# Minibinder replacements against gluconokinase

A lysine at the end of a glycine-rich loop is the most distinctive residue of this site on gluconokinase, the enzyme that phosphorylates gluconate. The binder is a helical protein of 84 residues. All structures and changes in binding described here are computed, and none has been checked by experiment.

Target sequence: MSARKLAAIVVMGVSGAGKTTIAEALAEWLGYTCRDADEFHPPANIAKMSAGTPLTDDDRWPWLRAIAAAIDVAGKTGKPMVVTCSALKHAYRDVLLHGRDDVVFAYLAGSRELIASRLKQRKGHFMPPALLDSQFATLEEPRPDEPVITLDINHPVDQIVDTLVAKLQRER

Starting binder sequence: SKMEEILERMIEALANGKSASAKAARAQLQRLLRRMRRARRLSRRERREVAEEIYGEIEQMMQDFEDEEMADRMEEIISDVLSQ

The predicted pose of the binder on its target:
Amino acid sequence: MSARKLAAIVVMGVSGAGKTTIAEALAEWLGYTCRDADEFHPPANIAKMSAGTPLTDDDRWPWLRAIAAAIDVAGKTGKPMVVTCSALKHAYRDVLLHGRDDVVFAYLAGSRELIASRLKQRKGHFMPPALLDSQFATLEEPRPDEPVITLDINHPVDQIVDTLVAKLQRER
Amino acid sequence: SKMEEILERMIEALANGKSASAKAARAQLQRLLRRMRRARRLSRRERREVAEEIYGEIEQMMQDFEDEEMADRMEEIISDVLSQ
Repeated sequence: MSARKLAAIVVMGVSGAGKTTIAEALAEWLGYTCRDADEFHPPANIAKMSAGTPLTDDDRWPWLRAIAAAIDVAGKTGKPMVVTCSALKHAYRDVLLHGRDDVVFAYLAGSRELIASRLKQRKGHFMPPALLDSQFATLEEPRPDEPVITLDINHPVDQIVDTLVAKLQRER
Repeated sequence: SKMEEILERMIEALANGKSASAKAARAQLQRLLRRMRRARRLSRRERREVAEEIYGEIEQMMQDFEDEEMADRMEEIISDVLSQ
């Protein structure tokens, strides 16, 4: 299967949406490498994280640009990648895309209630109220003009991957 | 204390993490554990305040960390300890 010259697929969405599970299954299906956005933090961000200092958007720009540079390498070498990144703001997605026409975002869409209920059921009754609330408060839903395939997470992983692969093939 | 147990289990869960981000998270958790242990010398009210501050720092760390499996694991540890 030839996804027509894709450099990357960015699996995005709030925490708890299943980004890693989908990204790994997709990468296996396509024969792509699978990478995590956390791999790309510059040393300054690692130092702030180690010290417990919250990252700001000024800290995020070099990180997002490092991911964009890896996407450039993937495109240049013809070795596309799947990368997980929450990518919650339009500005973040703009940096990742940086004008390329061979990057697609796979947006894992689910309601706060669906995600919270799934997290609650794993190990009893704990809910992650502050993290999940912050993620949804930050989320800027993809616009129609963004290269985004939206996937409803209220389906089994295999179905989500099948739907995504089918849409990728049609997008050409 | 329950917070000490949470921190100890989170540090153990990250023991095999090789990424720079995982090592940074582990280092922060180790610092928080030392702070919680030093709080044993404080009043019960003050220890509770330190524990609440540490919990907030854990949540903030999780917001900056993109690793979804790590966030899930940390939430499982919190749930396990608090359900005791």

Trial 1. Gln28→Tyr and Asp64→Tyr together are predicted to impair binding relative to the starting design. Binder Gln28 originally lies against target Gly52, while Asp64 forms a salt bridge with target Arg60 and a hydrogen bond to the Leu55 backbone. The variant cannot be placed reliably, so lost charge and added bulk are only possible causes.

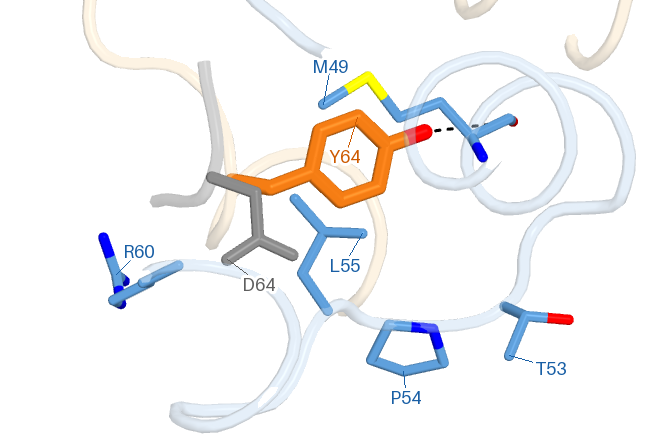
Asp64→Tyr near target Leu55 and Arg60, with the old side chain gray, the new one orange and target residues blue. Only one of the repeated predictions is pictured each time, with dashes for its possible hydrogen bonds; the discussion ignores those that don't recur across predictions.

Trial 2. With Glu68→Gln and Asp80→Thr, predicted affinity falls. Binder Glu68 hydrogen-bonds to the target backbone from Gly16 through Thr20, whereas Asp80 has no consistent partner. Such glycine-rich loops normally hold phosphate, so neutralizing Glu68 is the likelier cause, although the variant's position is uncertain.

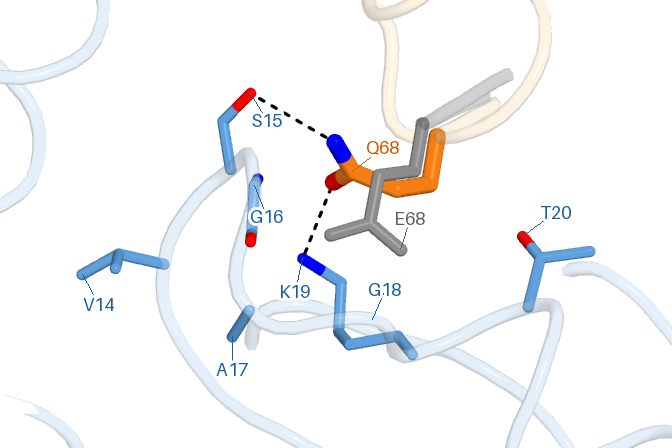
Glu68→Gln beside target residues Val14 through Thr20.

Trial 3. Ser21→Val is predicted to improve binding greatly. In binder helix 2, serine touches target Asp38, and valine keeps that contact while also reaching Met49. A small nonpolar side chain probably suits the methionine better than a hydroxyl does. Some helix 4 contacts disappear, but Val21 is carried forward.

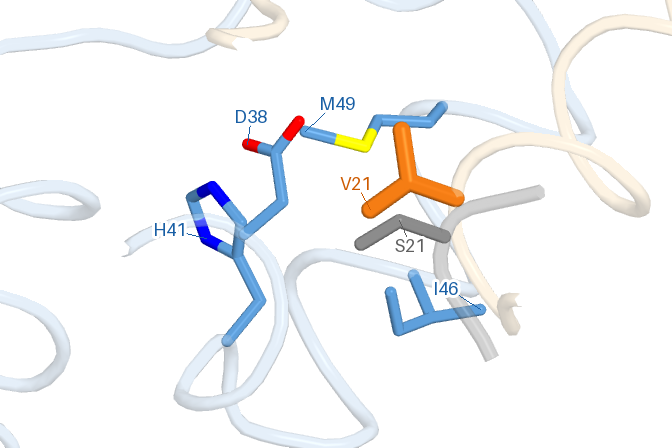
Ser21→Val among target Asp38, His41, Ile46 and Met49.

Trial 4. Val21→Met lowers predicted affinity compared with the best design so far. Methionine keeps target Met49 and reaches His41 and Ile46, but leaves Asp38. Other binder residues gain contacts too, which suggests that valine's compact fit matters more than touching additional residues.

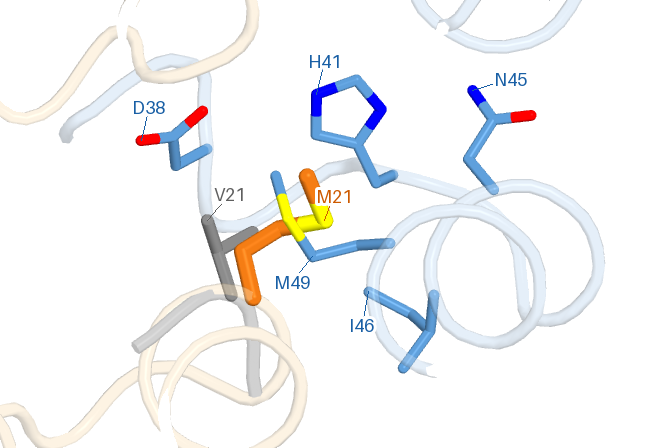
Val21→Met with target Asp38, His41, Ile46 and Met49.

Trial 5. Glu66→Asp with Glu68→Ser is predicted to impair binding. The shorter acid in the binder's loop retains hydrogen bonds to target Asp38 and Ser86. Serine, however, bonds to target Asp38, giving up the glycine-rich loop and the salt bridge to Lys19. The binder also shifts, so the cost cannot be assigned to either replacement.

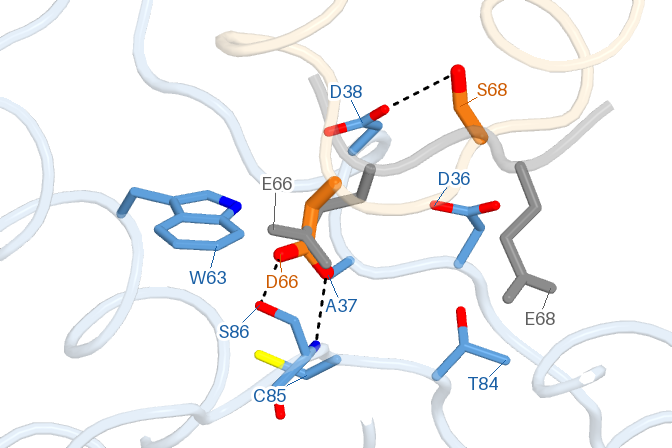
Glu66→Asp and Glu68→Ser, with target Asp38, Trp63, Cys85 and Ser86.

Trial 6. After Ala24→Tyr and Gln60→Arg, predicted affinity falls steeply. Binder Ala24 sits against target Met49 and Ser50, and binder Gln60 against target Pro54. A tyrosine ring may not fit where a methyl group does, but the paired replacements yield no dependable structure in which to check this.

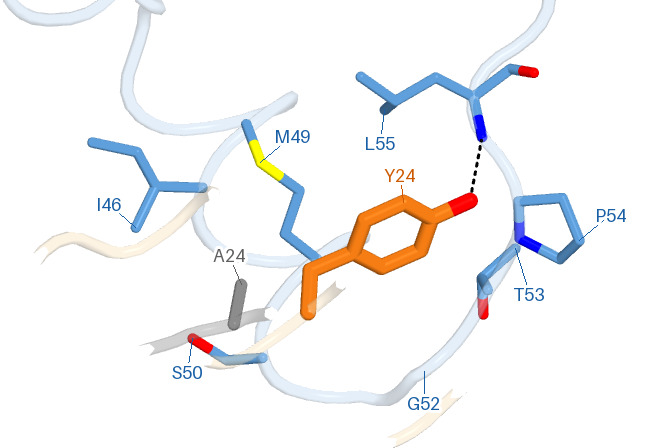
Ala24→Tyr near target Ile46, Met49 and Ser50.

Trial 7. The pair Asp64→Asn and Ser79→Glu is predicted to impair binding. Neutral asparagine touches target Met49 but loses the Arg60 salt bridge and the Leu55 hydrogen bond. Glutamate trades contact with target Phe126 for a hydrogen bond to the His125 backbone. The lost charge pair is a plausible cause, though either replacement could contribute.

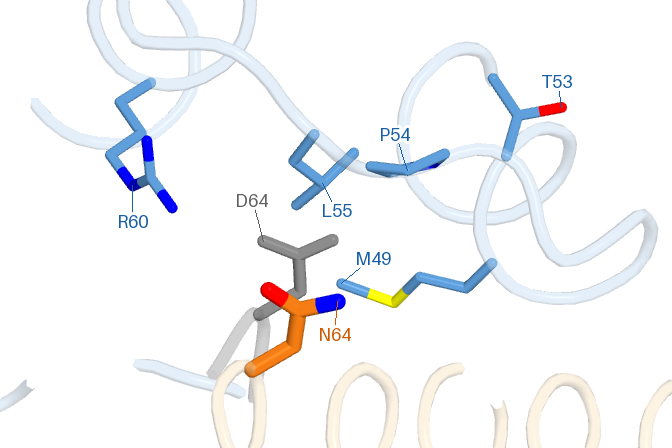
Asp64→Asn with target Met49, Leu55 and Arg60.

Trial 8. Glu68→Ser alone makes predicted affinity fall sharply. Serine has no stable target contact, probably being too short to reach the glycine-rich loop, and it offers no charge to target Lys19. Binder Glu66 also loses contacts with target Asp38 and Ser86. The milder penalty in trial 5 suggests that Asp66 and the shifted position partly compensate there.

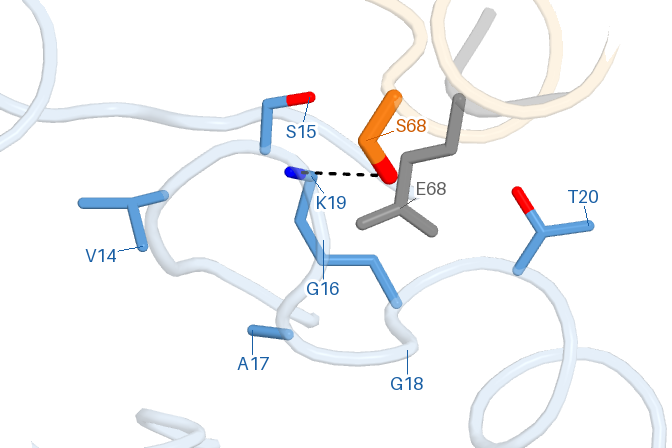
Glu68→Ser beside the target stretch from Val14 to Thr20.

Trial 9. Glu68→Tyr is predicted to impair binding severely. Tyrosine touches target Ser15 and Gly16 and hydrogen-bonds to Arg122, but the backbone hydrogen bonds and the Lys19 salt bridge are gone. Together with the glutamine and serine variants, this implies that the loop needs a negative charge, for which size is no substitute.

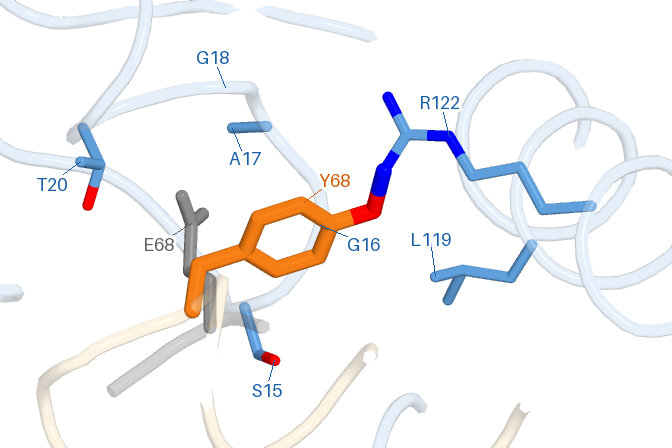
Glu68→Tyr with target Ser15, Gly16 and Arg122.

Trial 10. Phe65→Asp and Glu76→Gln bring a large fall in predicted affinity. Beforehand, binder Phe65 only grazes target Asp38, and binder Glu76 rests on target Lys123. A new acid could repel Asp38, or losing the ring could unsettle the binder's loop, but without a reliable model of the complex both ideas are conjecture.

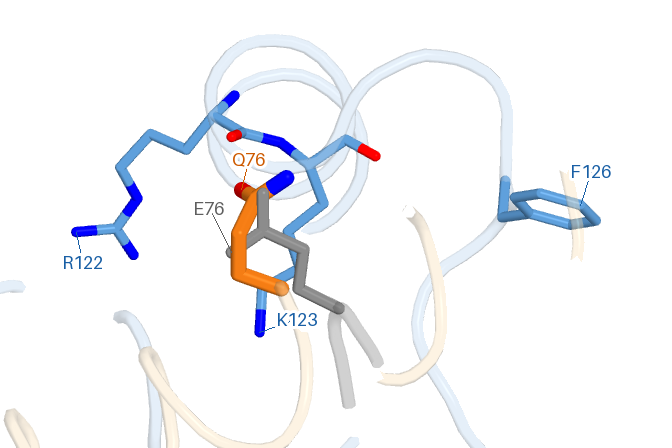
Glu76→Gln near target Arg122, Lys123 and Phe126.

Trial 11. Ser79→Ile is predicted to impair binding. Both side chains touch target Phe126 from binder helix 4, so the contacts do not explain the result.

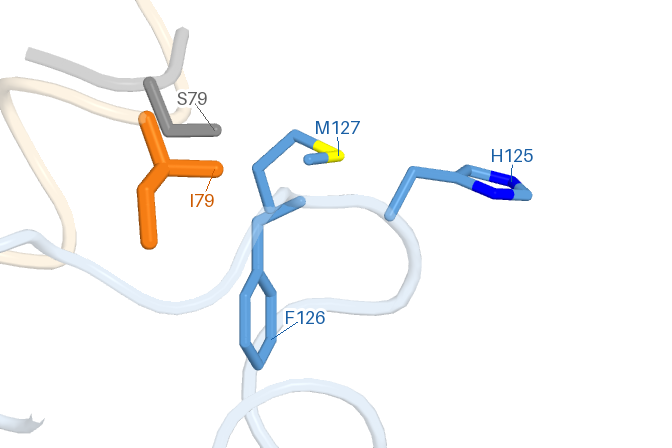
Ser79→Ile beside target His125, Phe126 and Met127.

Trial 12. With Glu75→Ile, predicted affinity rises. This helix 4 position exchanges target Pro129 for Lys123, while binder Ile78 and Leu82 gain contact with target Phe126. A nonpolar side chain probably helps the helix settle against this largely hydrophobic stretch. Ile75 joins Val21 in the best design so far.

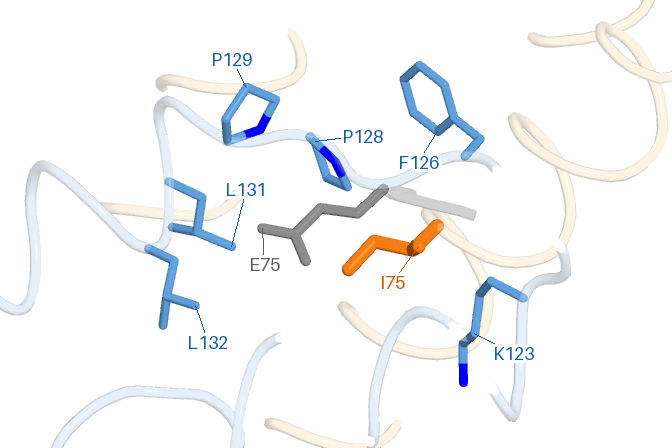
Glu75→Ile among target Lys123, Phe126, Pro128 and Pro129.

Trial 13. Tyr55→Phe plus Glu66→Met is predicted to impair binding greatly. Binder Tyr55 has only marginal contact with target Phe126, whereas Glu66 lies against target Trp63 and hydrogen-bonds to both the backbone and side chain of Ser86. Methionine cannot reproduce a carboxylate's bonds, making it the likelier cause, though the variant has no trustworthy placement.

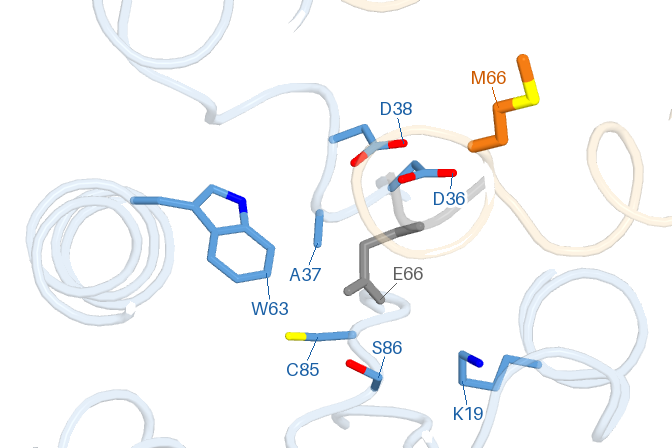
Glu66→Met, overlaid on the earlier design's pose, with target Asp38, Trp63 and Ser86.

Trial 14. When Glu59→Ile is combined with Phe65→Tyr, predicted affinity falls. Both original side chains hardly reach the target. Isoleucine now meets target Pro128, Ala130 and Leu131, and tyrosine bonds to the Met49 backbone. Losses elsewhere may outweigh these gains: binder Glu66 and Asp67 lose their backbone hydrogen bonds to target Asp38, and Glu68 its bond to target Gly16.

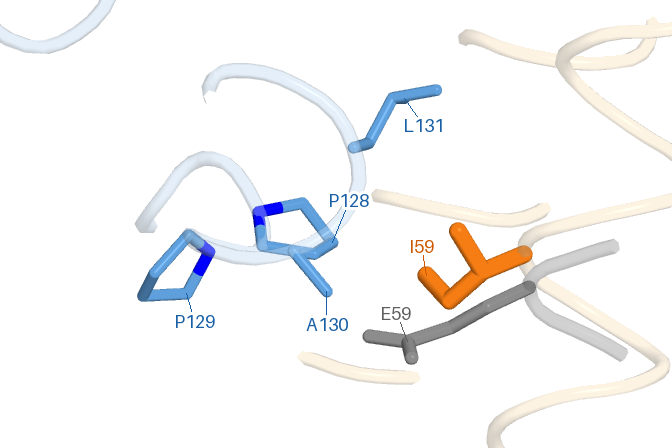
Glu59→Ile beside target residues Pro128 through Leu131.

Trial 15. Gln28→Asn and Glu69→Arg are predicted to improve binding. Binder position 28 moves from target Gly52 to Ser50, forming a hydrogen bond between the backbones. At position 69, an acid close to target Glu24 gives way to an arginine that forms a salt bridge with it and touches target Thr20. Turning repulsion into attraction probably helps, but neither replacement is tested alone. Both are carried forward.

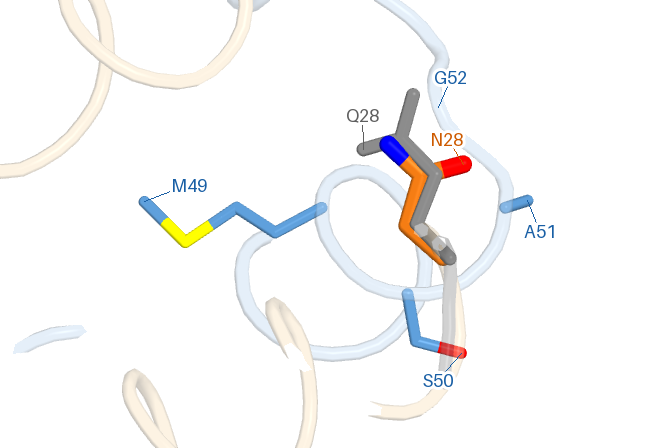
Gln28→Asn with target Met49, Ser50, Ala51 and Gly52.

Trial 16. Phe65→Ile leaves predicted affinity about the same. Either side chain merely brushes target Asp38, so this loop position seems not to need an aromatic ring. The binder keeps Phe65.

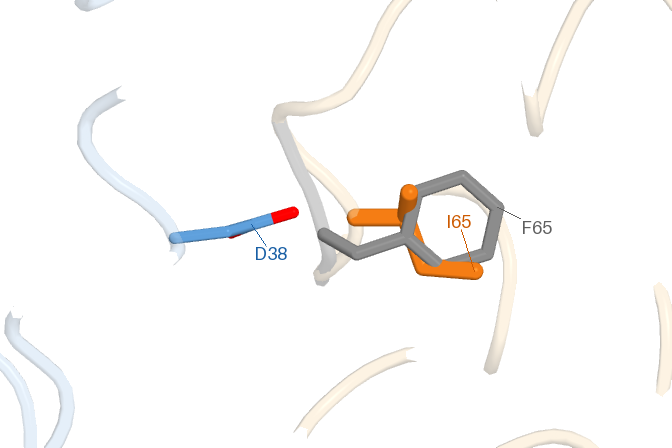
Phe65→Ile near target Asp38.

Trial 17. Glu59→Leu makes no appreciable difference to predicted binding. In the best design so far, this helix 3 glutamate touches target Pro128, and leucine does likewise. Charge appears to matter little for that contact, and Glu59 stays.

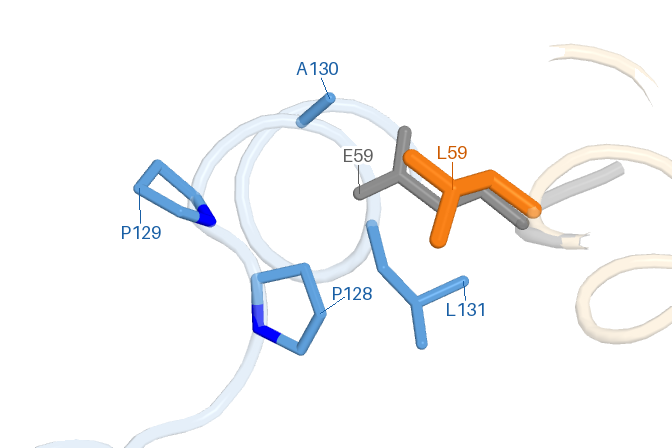
Glu59→Leu with target Pro128, Pro129, Ala130 and Leu131.

Trial 18. With Ala27→Asp, predicted affinity is essentially unchanged. The helix 2 alanine scarcely meets target Ser50, whereas aspartate rests against it and forms a hydrogen bond. That bond may only repay the cost of displacing water, and the replacement is not kept.

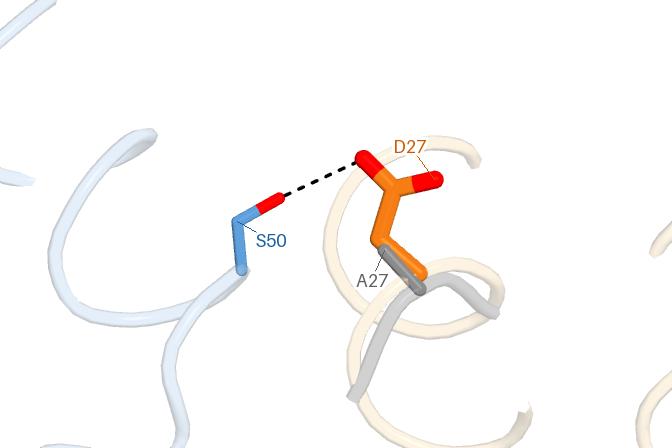
Ala27→Asp beside target Ser50.

The best design overall comes from trial 15 and carries Ser21→Val, Gln28→Asn, Glu69→Arg and Glu75→Ile. Its interface is modelled with confidence, and it is predicted to bind far better than the starting design.

Final binder sequence: SKMEEILERMIEALANGKSAVAKAARANLQRLLRRMRRARRLSRRERREVAEEIYGEIEQMMQDFEDERMADRMIEIISDVLSQ

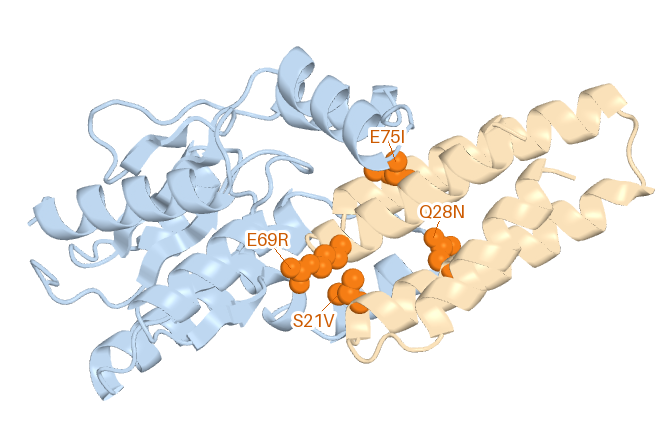
The whole final complex, with the target pale blue, the binder pale orange and side chains that differ from the start as orange spheres.

The predictions favor a binder anchored by acidic side chains. The clearest case is Glu68, which engages the target's glycine-rich loop and Lys19. Paired replacements also support keeping binder Glu66 against target Ser86 and Trp63, and binder Asp64 against target Arg60 and Leu55.

Around those anchors, the predictions favor a compact valine at binder position 21 against target Met49, and a nonpolar isoleucine at 75, which in the final complex lies on target Met127 and Pro128. On the evidence of pairs only, they also favor a small residue at 24, and asparagine at 28 together with arginine at 69, the latter facing target Glu24. They argue against removing the anchoring charges, lengthening position 21 to methionine, placing isoleucine at 79, or adding peripheral contacts at the expense of the hydrogen bonds made by binder residues 66 to 68.